# Shaping an antibody Fv against acyl carrier protein

Target, acyl carrier protein from the Terrabacteria group: MAEESTFERVVKILQEQDGLEDVEFTNDTSLTDLGLDSLAIVEATMACEDEFGIEFDVDEAPETVGDLVDMIDSLL

Starting Fv, with each chain numbered sequentially: VH: QVQLQESGPGLVKPSETLSLTCTVSGFSVNERHWHWVRQAPGKGLEWLGVILTRGKALYNTPFTSRLTISVDTSKNQFSLKLSSVTAADTAVYYCARERSRELDHWGQGTLVTVSS VL: EIVLTQSPDFQSVTPKEKVTITCRASQSVRSRLHWYQQKPDQSPKLLIKHASTLESGIPSRFSGSGSGTDFTLTINSLEAEDAATYYCQQHRTLLATFGQGTKLEIK

The predicted pose of the binder on its target:
């Protein structure tokens, strides 16, 4: 029963989006290359805020999964 | 409770490398971001850089060529190396823990003097 | 780079007075601005986080306000122990910046 990492929790949220269910993520995976539309980005953003109990800054746009993990860990 | 303690030589010769270690107790070093901040005598706080949970370091722009921050999870420590020091690097050096974008725990600080 | 400018640099104050210190950011930091107190020969201590939230254990005479670029730290009834240097700090991104500091001394 090891605690899930921020990375693992983020990946689970991303895999809830249509078309991402079976994607294998790494810290280097490009968020912009995922092809999420505006609604999916808002939904994933809100899911991360709820999961981690945080608020993102609107104009801080991470490029990779690892950048998102860093941003979340900084806000914890 | 979380405690941070800086350690390292108090005197460093010019042109050499300043090396400090922050020992963390009561909390795992790999679960948060950790910062180095310094304060020259009589001066304000100067942010140096941060080591992120995934092992990447980010540095204040003037220090990018001289500063290395690293982590040793087996010892629950993180470290600072500042190369090519001059008298301008004389300061009290603090380590600090980040929580929610604020620095909530600080070490007691260690004075490093750069002198011949 | 985000520059934080505090005002005043120095203030001589009388106990029980209300003291106001300001911090102005060169660009918006939203609410990612924190205040630290540093007493002589001590490490900095977090007072106010996220512009206005009092850190646990900090006396209620301290308060913070502001968002965006203009922030204020207020000490409603100064006590002698509040003689210290106060720093604002932004953490809008993964990088941080400190203001130059405001030193309060008791008359």
């Amino acid at each position: 029963m090891a605690e899930e990492s921020t990375f693992e929790r983020v990946v689970k949220i991303l895999q809830e989006q249509d078309g991402l269910e079976d994607v294998e993520f790494t810290n280097d995976t490009s968020l912009t290359d995922l092809g999420l539309d505006s609604l999916a980005i808002v939904e994933a953003t809100m899911a991360c805020e709820d999961e981690f109990g945080i608020e993102f800054d609107v104009d801080e746009a991470p490029e990779t999964v690892g950048d998102l993990v860093d941003m979340i860990d900084s806000l914890l | 409770q979380v405690q941070l303690q800086e350690s390292g030589p108090g005197l460093v010769k010019p042109s050499e490398t300043l090396s400090l270690t922050c020992t963390v107790s009561g909390f795992s070093v790999n679960e948060r971001h950790w910062h180095w901040v310094r304060q020259a005598p009589g001066k304000g706080l100067e942010w140096l850089g941060v080591i992120l949970t995934r092992g990447k370091a980010l540095y204040n722009t003037p220090f990018t060529s001289r500063l290395t921050i690293s982590v040793d999870t087996s010892k629950n420590q993180f470290s600072l190396k500042l190369s090519s020091v001059t008298a301008a690097d004389t300061a009290v050096y603090y380590c600090a823990r980040e929580r929610s974008r604020e620095l909530d725990h600080w070490g007691q600080g260690t004075l490093v003097t750069v002198s011949s | 780079e985000i520059v934080l400018t505090q005002s005043p640099d120095f203030q001589s104050v009388t106990p029980k007075e209300k003291v106001t210190i300001t911090c102005r950011a060169s660009q918006s930091v939203r609410s990612r601005l924190h205040w630290y107190q540093q007493k002589p020969d001590q490490s900095p201590k977090l007072l106010i986080k996220h512009a206005s939230t009092l850190e646990s254990g900090i006396p209620s005479r301290f308060s913070g306000s502001g968002s965006g670029t203009d922030f204020t730290l207020t000490i409603n009834s100064l006590e002698a122990e509040d003689a210290a240097t106060y720093y604002c700090q932004q953490h809008r991104t993964l990088l941080a910046t400190f203001g130059q500091g405001t030193k309060l001394e008791i008359k």

All structures and binding effects here are computed predictions, and none was measured.

## 1. VH Arg101Tyr

Does the VH Arg101Tyr design still hold onto the target as well as the starting Fv?

Prediction: No, it holds on far less well. In CDR-H3, Arg101 forms a salt bridge with target Glu60, hydrogen-bonds to Ser74 and rests against Ser74 and Leu75. Tyrosine cannot supply the positive charge, which may be why no reliable bound structure emerges. Arginine stays.

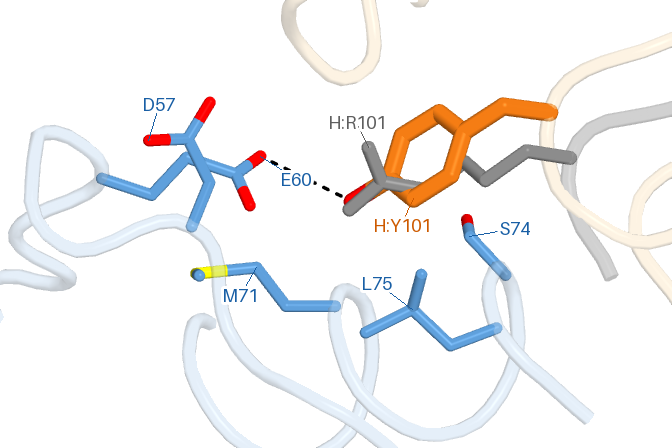
VH Arg101Tyr, with the old side chain gray, the new one orange, and target Asp57, Glu60, Met71, Ser74 and Leu75 blue. Here and below, any dashes link polar atoms that lie close in one sampled model; the text follows the consensus of the predictions, so the two can differ.

## 2. VL Thr93Val

Does the VL Thr93Val design bind less or more avidly than the best design so far?

Prediction: Far less avidly. Thr93 in CDR-L3 only grazes target Glu60. Valine trades its hydroxyl for a methyl group, and the Fv's placement becomes uncertain. So faint a contact does not explain so large a loss. Threonine is kept.

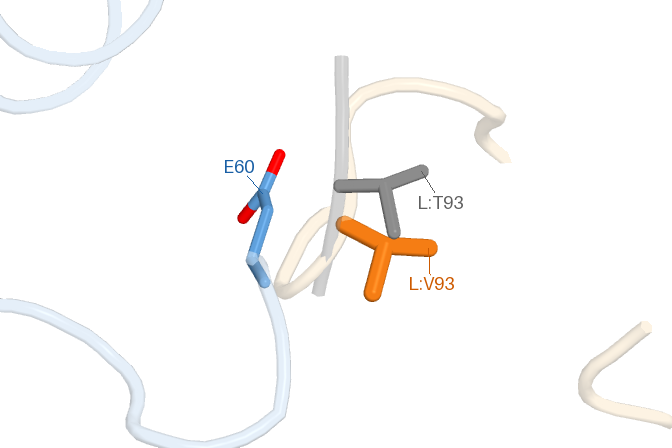
VL Thr93Val beside target Glu60.

## 3. VH Glu98Thr

Is the VH Glu98Thr design a stronger or weaker binder than the best design so far?

Prediction: Much weaker. Glu98 in CDR-H3 touches target Ser74 and hydrogen-bonds to it. Threonine, shorter and uncharged, may not reach that serine, and the complex cannot be modelled with confidence. Glutamate remains.

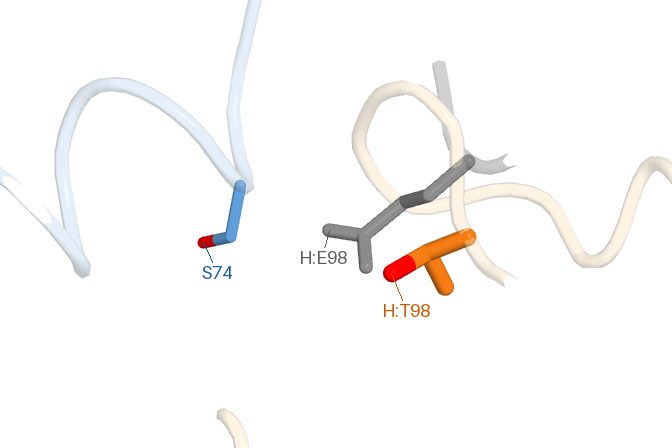
VH Glu98Thr with target Ser74.

## 4. VH His33Lys

What happens to binding if we go with VH His33Lys?

Prediction: It gets much weaker. His33 in CDR-H1 lies against Asp70, Asp73 and Ser74 on a target helix. Lysine might seem suited to these acids, yet it yields no dependable binding geometry. A compact ring probably fits here better than a long, flexible chain, and histidine stays.

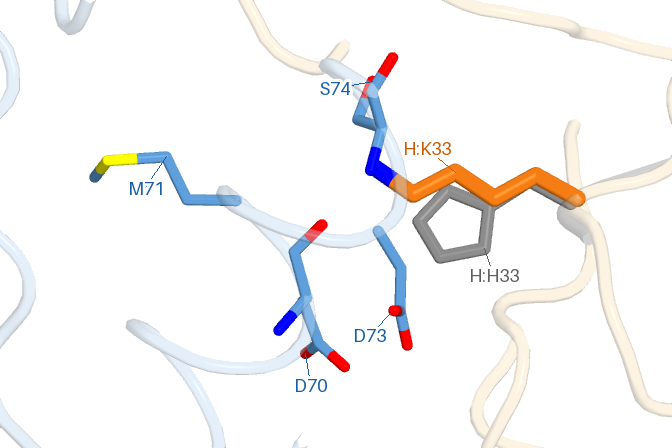
VH His33Lys, overlaid on the earlier design's pose, with target Asp70, Met71, Asp73 and Ser74.

## 5. VL Arg92Tyr

With VL Arg92Tyr, does the Fv hold on as well as before?

Prediction: No, it holds on less well. Arg92 in CDR-L3 makes a salt bridge with Asp59 in a target loop. Neutral tyrosine cannot form that pair, a likely cause of the decline, though its own contacts are uncertain. The replacement is dropped.

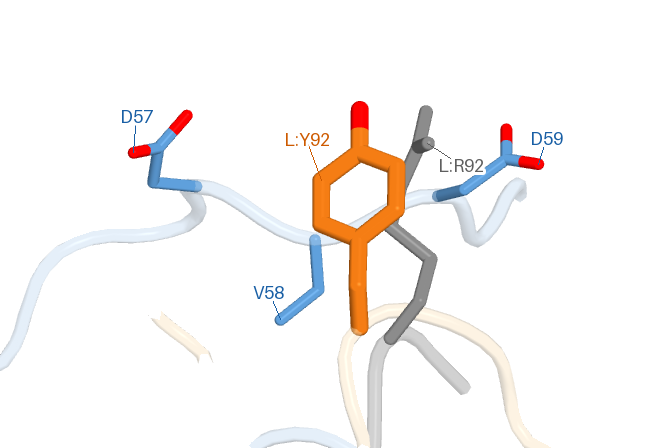
VL Arg92Tyr near target Asp57, Val58 and Asp59.

## 6. VL His91Gln

Does VL His91Gln make the Fv bind less or more avidly?

Prediction: Far more avidly. Histidine and glutamine both merely brush target Ser74 from this CDR-L3 position, and the differences appear elsewhere. VH His33 gains a hydrogen bond to the backbone of target Asp70, VH Ser100 gains a backbone-to-backbone bond with target Ser74, and VL Arg30 forms a salt bridge with target Asp59.

In exchange, VH His33 stops packing against target Asp70, and VL Arg32 loses its salt bridge to target Asp57. Glutamine may act indirectly, letting neighbouring loops settle against the helix. This becomes the best design so far.

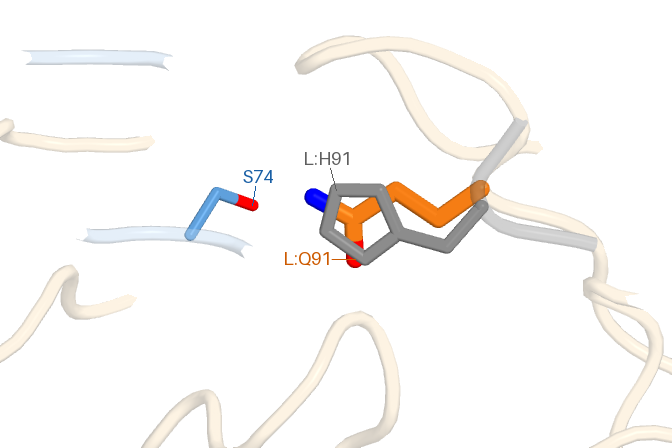
VL His91Gln with target Ser74.

## 7. VH Glu98Tyr

Does adding VH Glu98Tyr give a stronger or weaker binder than the best design so far?

Prediction: A much weaker one. A bulky ring replaces the carboxylate that bonds to target Ser74, and no convincing complex results. Since threonine also fares badly, a hydroxyl seems a poor substitute for glutamate's charge and shape. Glu98 is retained.

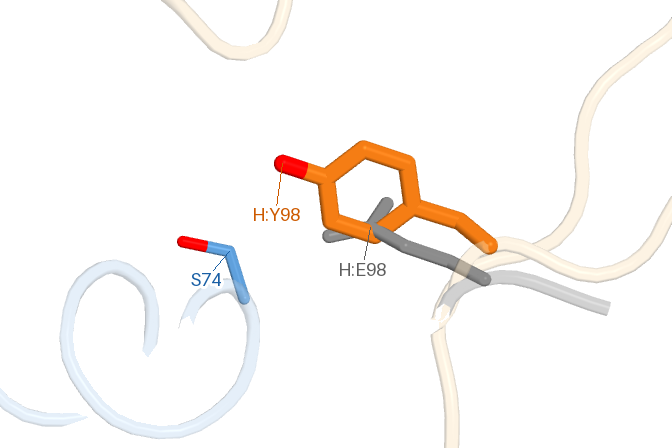
VH Glu98Tyr beside target Ser74.

## 8. VH Arg101Val

What happens to binding with VH Arg101Val?

Prediction: It weakens sharply. Short, nonpolar valine cannot reproduce arginine's bridge to target Glu60, and the docking is unreliable. Together with the tyrosine result, this suggests that the position needs both a positive tip and a long chain lying along target Ser74 and Leu75. Arg101 stays.

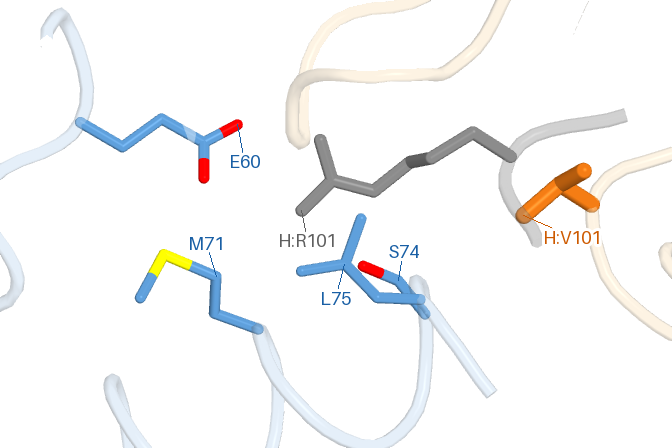
VH Arg101Val with target Glu60, Met71, Ser74 and Leu75.

## 9. VL Leu94Tyr

Does the VL Leu94Tyr design still grip the target as well as before?

Prediction: No, far less well. Leu94 in CDR-L3 sits against target Asp70. The larger tyrosine may crowd the helix, but the modelled arrangement is too uncertain to show this. Leucine is kept.

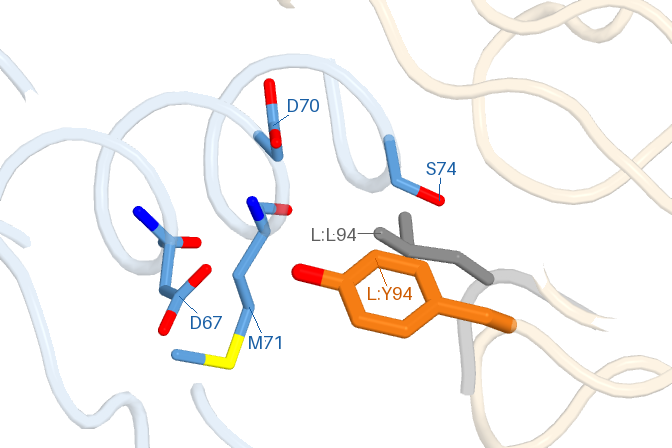
VL Leu94Tyr near target Asp67, Asp70, Met71 and Ser74.

## 10. VH His33Tyr

Does the VH His33Tyr design bind less or more avidly than the best design so far?

Prediction: Far less avidly. His33 now hydrogen-bonds to the backbone of target Asp70 while touching Asp73 and Ser74. With tyrosine, the Fv finds no well-defined position. A ring alone is apparently not enough, and histidine's size and nitrogen placement may both matter. Histidine remains.

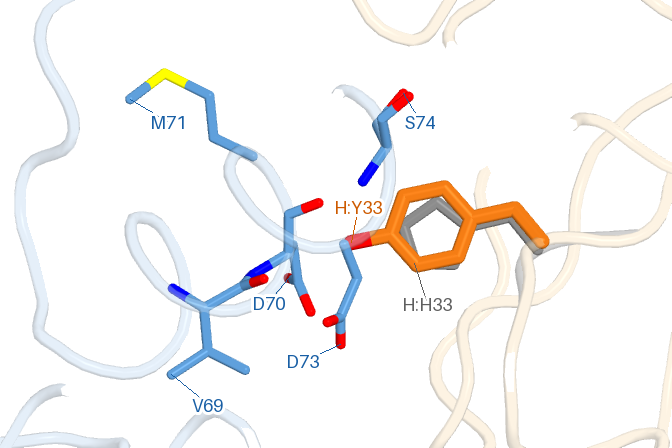
VH His33Tyr, overlaid on the earlier design's pose, with target Val69, Asp70, Met71, Asp73 and Ser74.

## 11. VH Arg54Asp

Is the VH Arg54Asp design a stronger or weaker binder?

Prediction: Much weaker. Arg54 in CDR-H2 lies against target Gly66 and Asp70, hydrogen-bonding to the glycine's backbone and forming a salt bridge with the aspartate. Reversing the charge probably turns attraction into repulsion, and no trustworthy complex is found. Arginine stays.

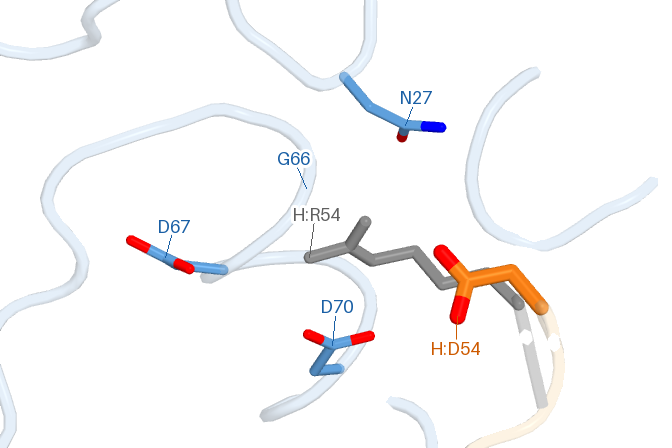
VH Arg54Asp, overlaid on the earlier design's pose, with target Asn27, Gly66, Asp67 and Asp70.

## 12. VH His33Leu

How does binding respond to VH His33Leu?

Prediction: It gets much weaker. Leucine still touches target Asp73 and Ser74, but its side chain cannot hydrogen-bond to the Asp70 backbone. Target Ser74 also loses its packing with VH Glu98 and its backbone bond with VH Ser100, while VL Arg30 lets go of target Asp59. A new salt bridge from VH Lys56 to target Asp67 apparently cannot compensate. The replacement is set aside.

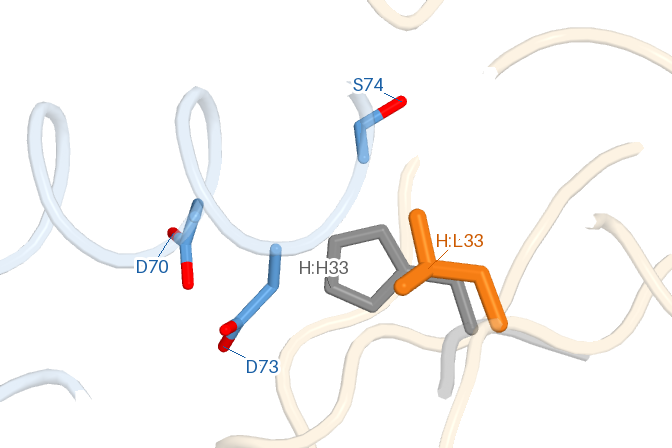
VH His33Leu with target Asp70, Asp73 and Ser74.

## 13. VH Arg99Ser

Does the VH Arg99Ser design hold on as well as the best design so far?

Prediction: No, it holds on less well. Arg99 in CDR-H3 skims target Ser74 and Leu76, whereas serine skims only Leu76. These marginal contacts explain little, though losing a positive charge near an acidic target may contribute. Arg99 is kept.

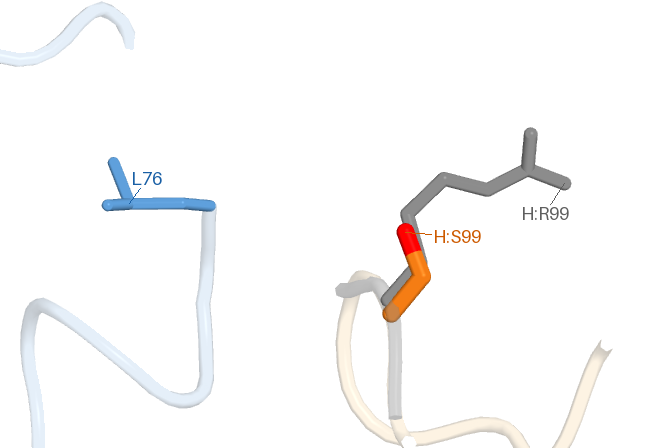
VH Arg99Ser beside target Leu76.

## 14. VH Thr53Arg

With VH Thr53Arg, does the Fv bind less or more avidly?

Prediction: More avidly. Thr53 in CDR-H2 touches target Asp73 and hydrogen-bonds to it. Arginine keeps the packing and makes a salt bridge instead, while neighbouring VH Arg54 gains contact with target Asn27. Pairing the acid with a full positive charge plausibly explains the gain. Arg53 joins VL Gln91 in the best design so far.

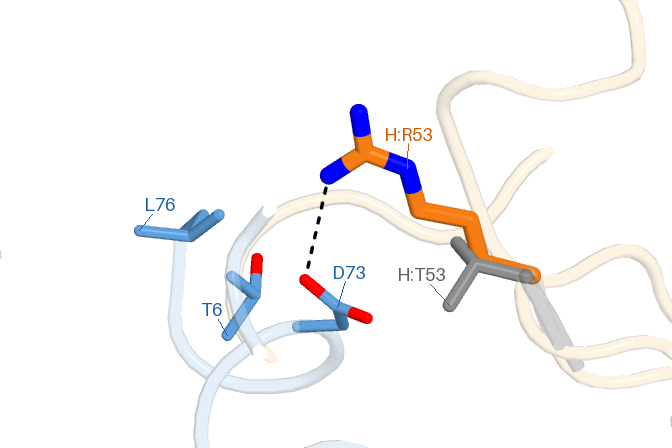
VH Thr53Arg with target Thr6, Asp73 and Leu76.

## 15. VH His33Leu alongside VH Arg53

With VH Arg53 in place, does VH His33Leu give a stronger or weaker binder?

Prediction: A weaker one. Leucine again keeps contact with target Asp73 and Ser74 but gives up the Asp70 backbone bond. The VH Glu98 packing and VH Ser100 backbone bond at target Ser74 also vanish again, suggesting that histidine helps seat CDR-H3. His33 stays.

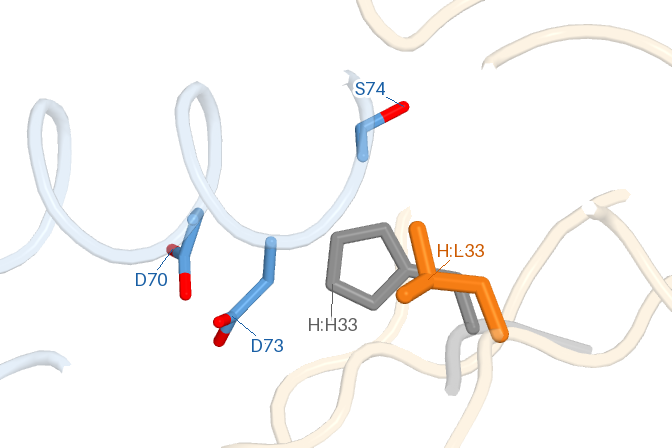
VH His33Leu in the VH Arg53 design, with target Asp70, Asp73 and Ser74.

## The best design overall

Design 14, carrying VL His91Gln and VH Thr53Arg, is predicted to bind far better than the starting Fv, with moderate confidence in its modelled interface.

Its sequence: VH: QVQLQESGPGLVKPSETLSLTCTVSGFSVNERHWHWVRQAPGKGLEWLGVILRRGKALYNTPFTSRLTISVDTSKNQFSLKLSSVTAADTAVYYCARERSRELDHWGQGTLVTVSS VL: EIVLTQSPDFQSVTPKEKVTITCRASQSVRSRLHWYQQKPDQSPKLLIKHASTLESGIPSRFSGSGSGTDFTLTINSLEAEDAATYYCQQQRTLLATFGQGTKLEIK

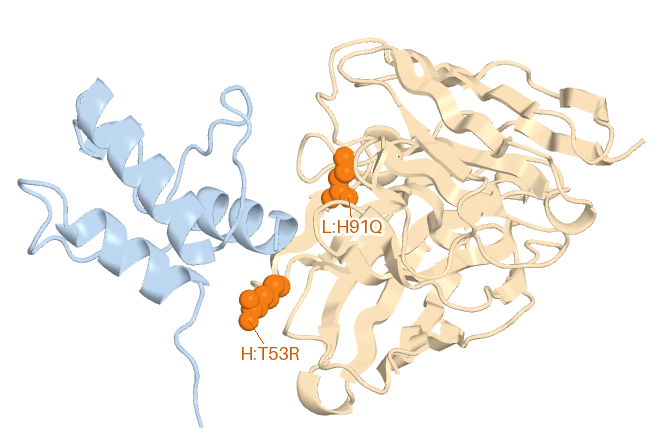
The whole final complex, with the target pale blue, the Fv pale orange, and VL Gln91 and VH Arg53 as orange spheres.

## What this target wants from a binder

The predictions favor arginines facing the target's acids. VH Arg53 and Arg54 pair with Asp73 and Asp70 on the target helix. Along the target's acidic loop, VH Arg101 and VL Arg32 meet Glu60, VL Arg30 meets Asp57, and VL Arg92 meets Asp57 and Asp59.

They also favor a close polar fit around target Asp70 and Ser74, with histidine at VH 33, glutamate at VH 98 and backbone hydrogen bonds from CDR-H3. In CDR-L3, they prefer glutamine to histidine at VL 91, threonine to valine at VL 93, and leucine to tyrosine at VL 94.

They argue against removing or reversing the interface's positive charges, trading its polar side chains for nonpolar ones, and placing tyrosine at any position where it was tried. Added positive charge is favored only where it fits, as arginine appears to at VH 53 and lysine does not at VH 33.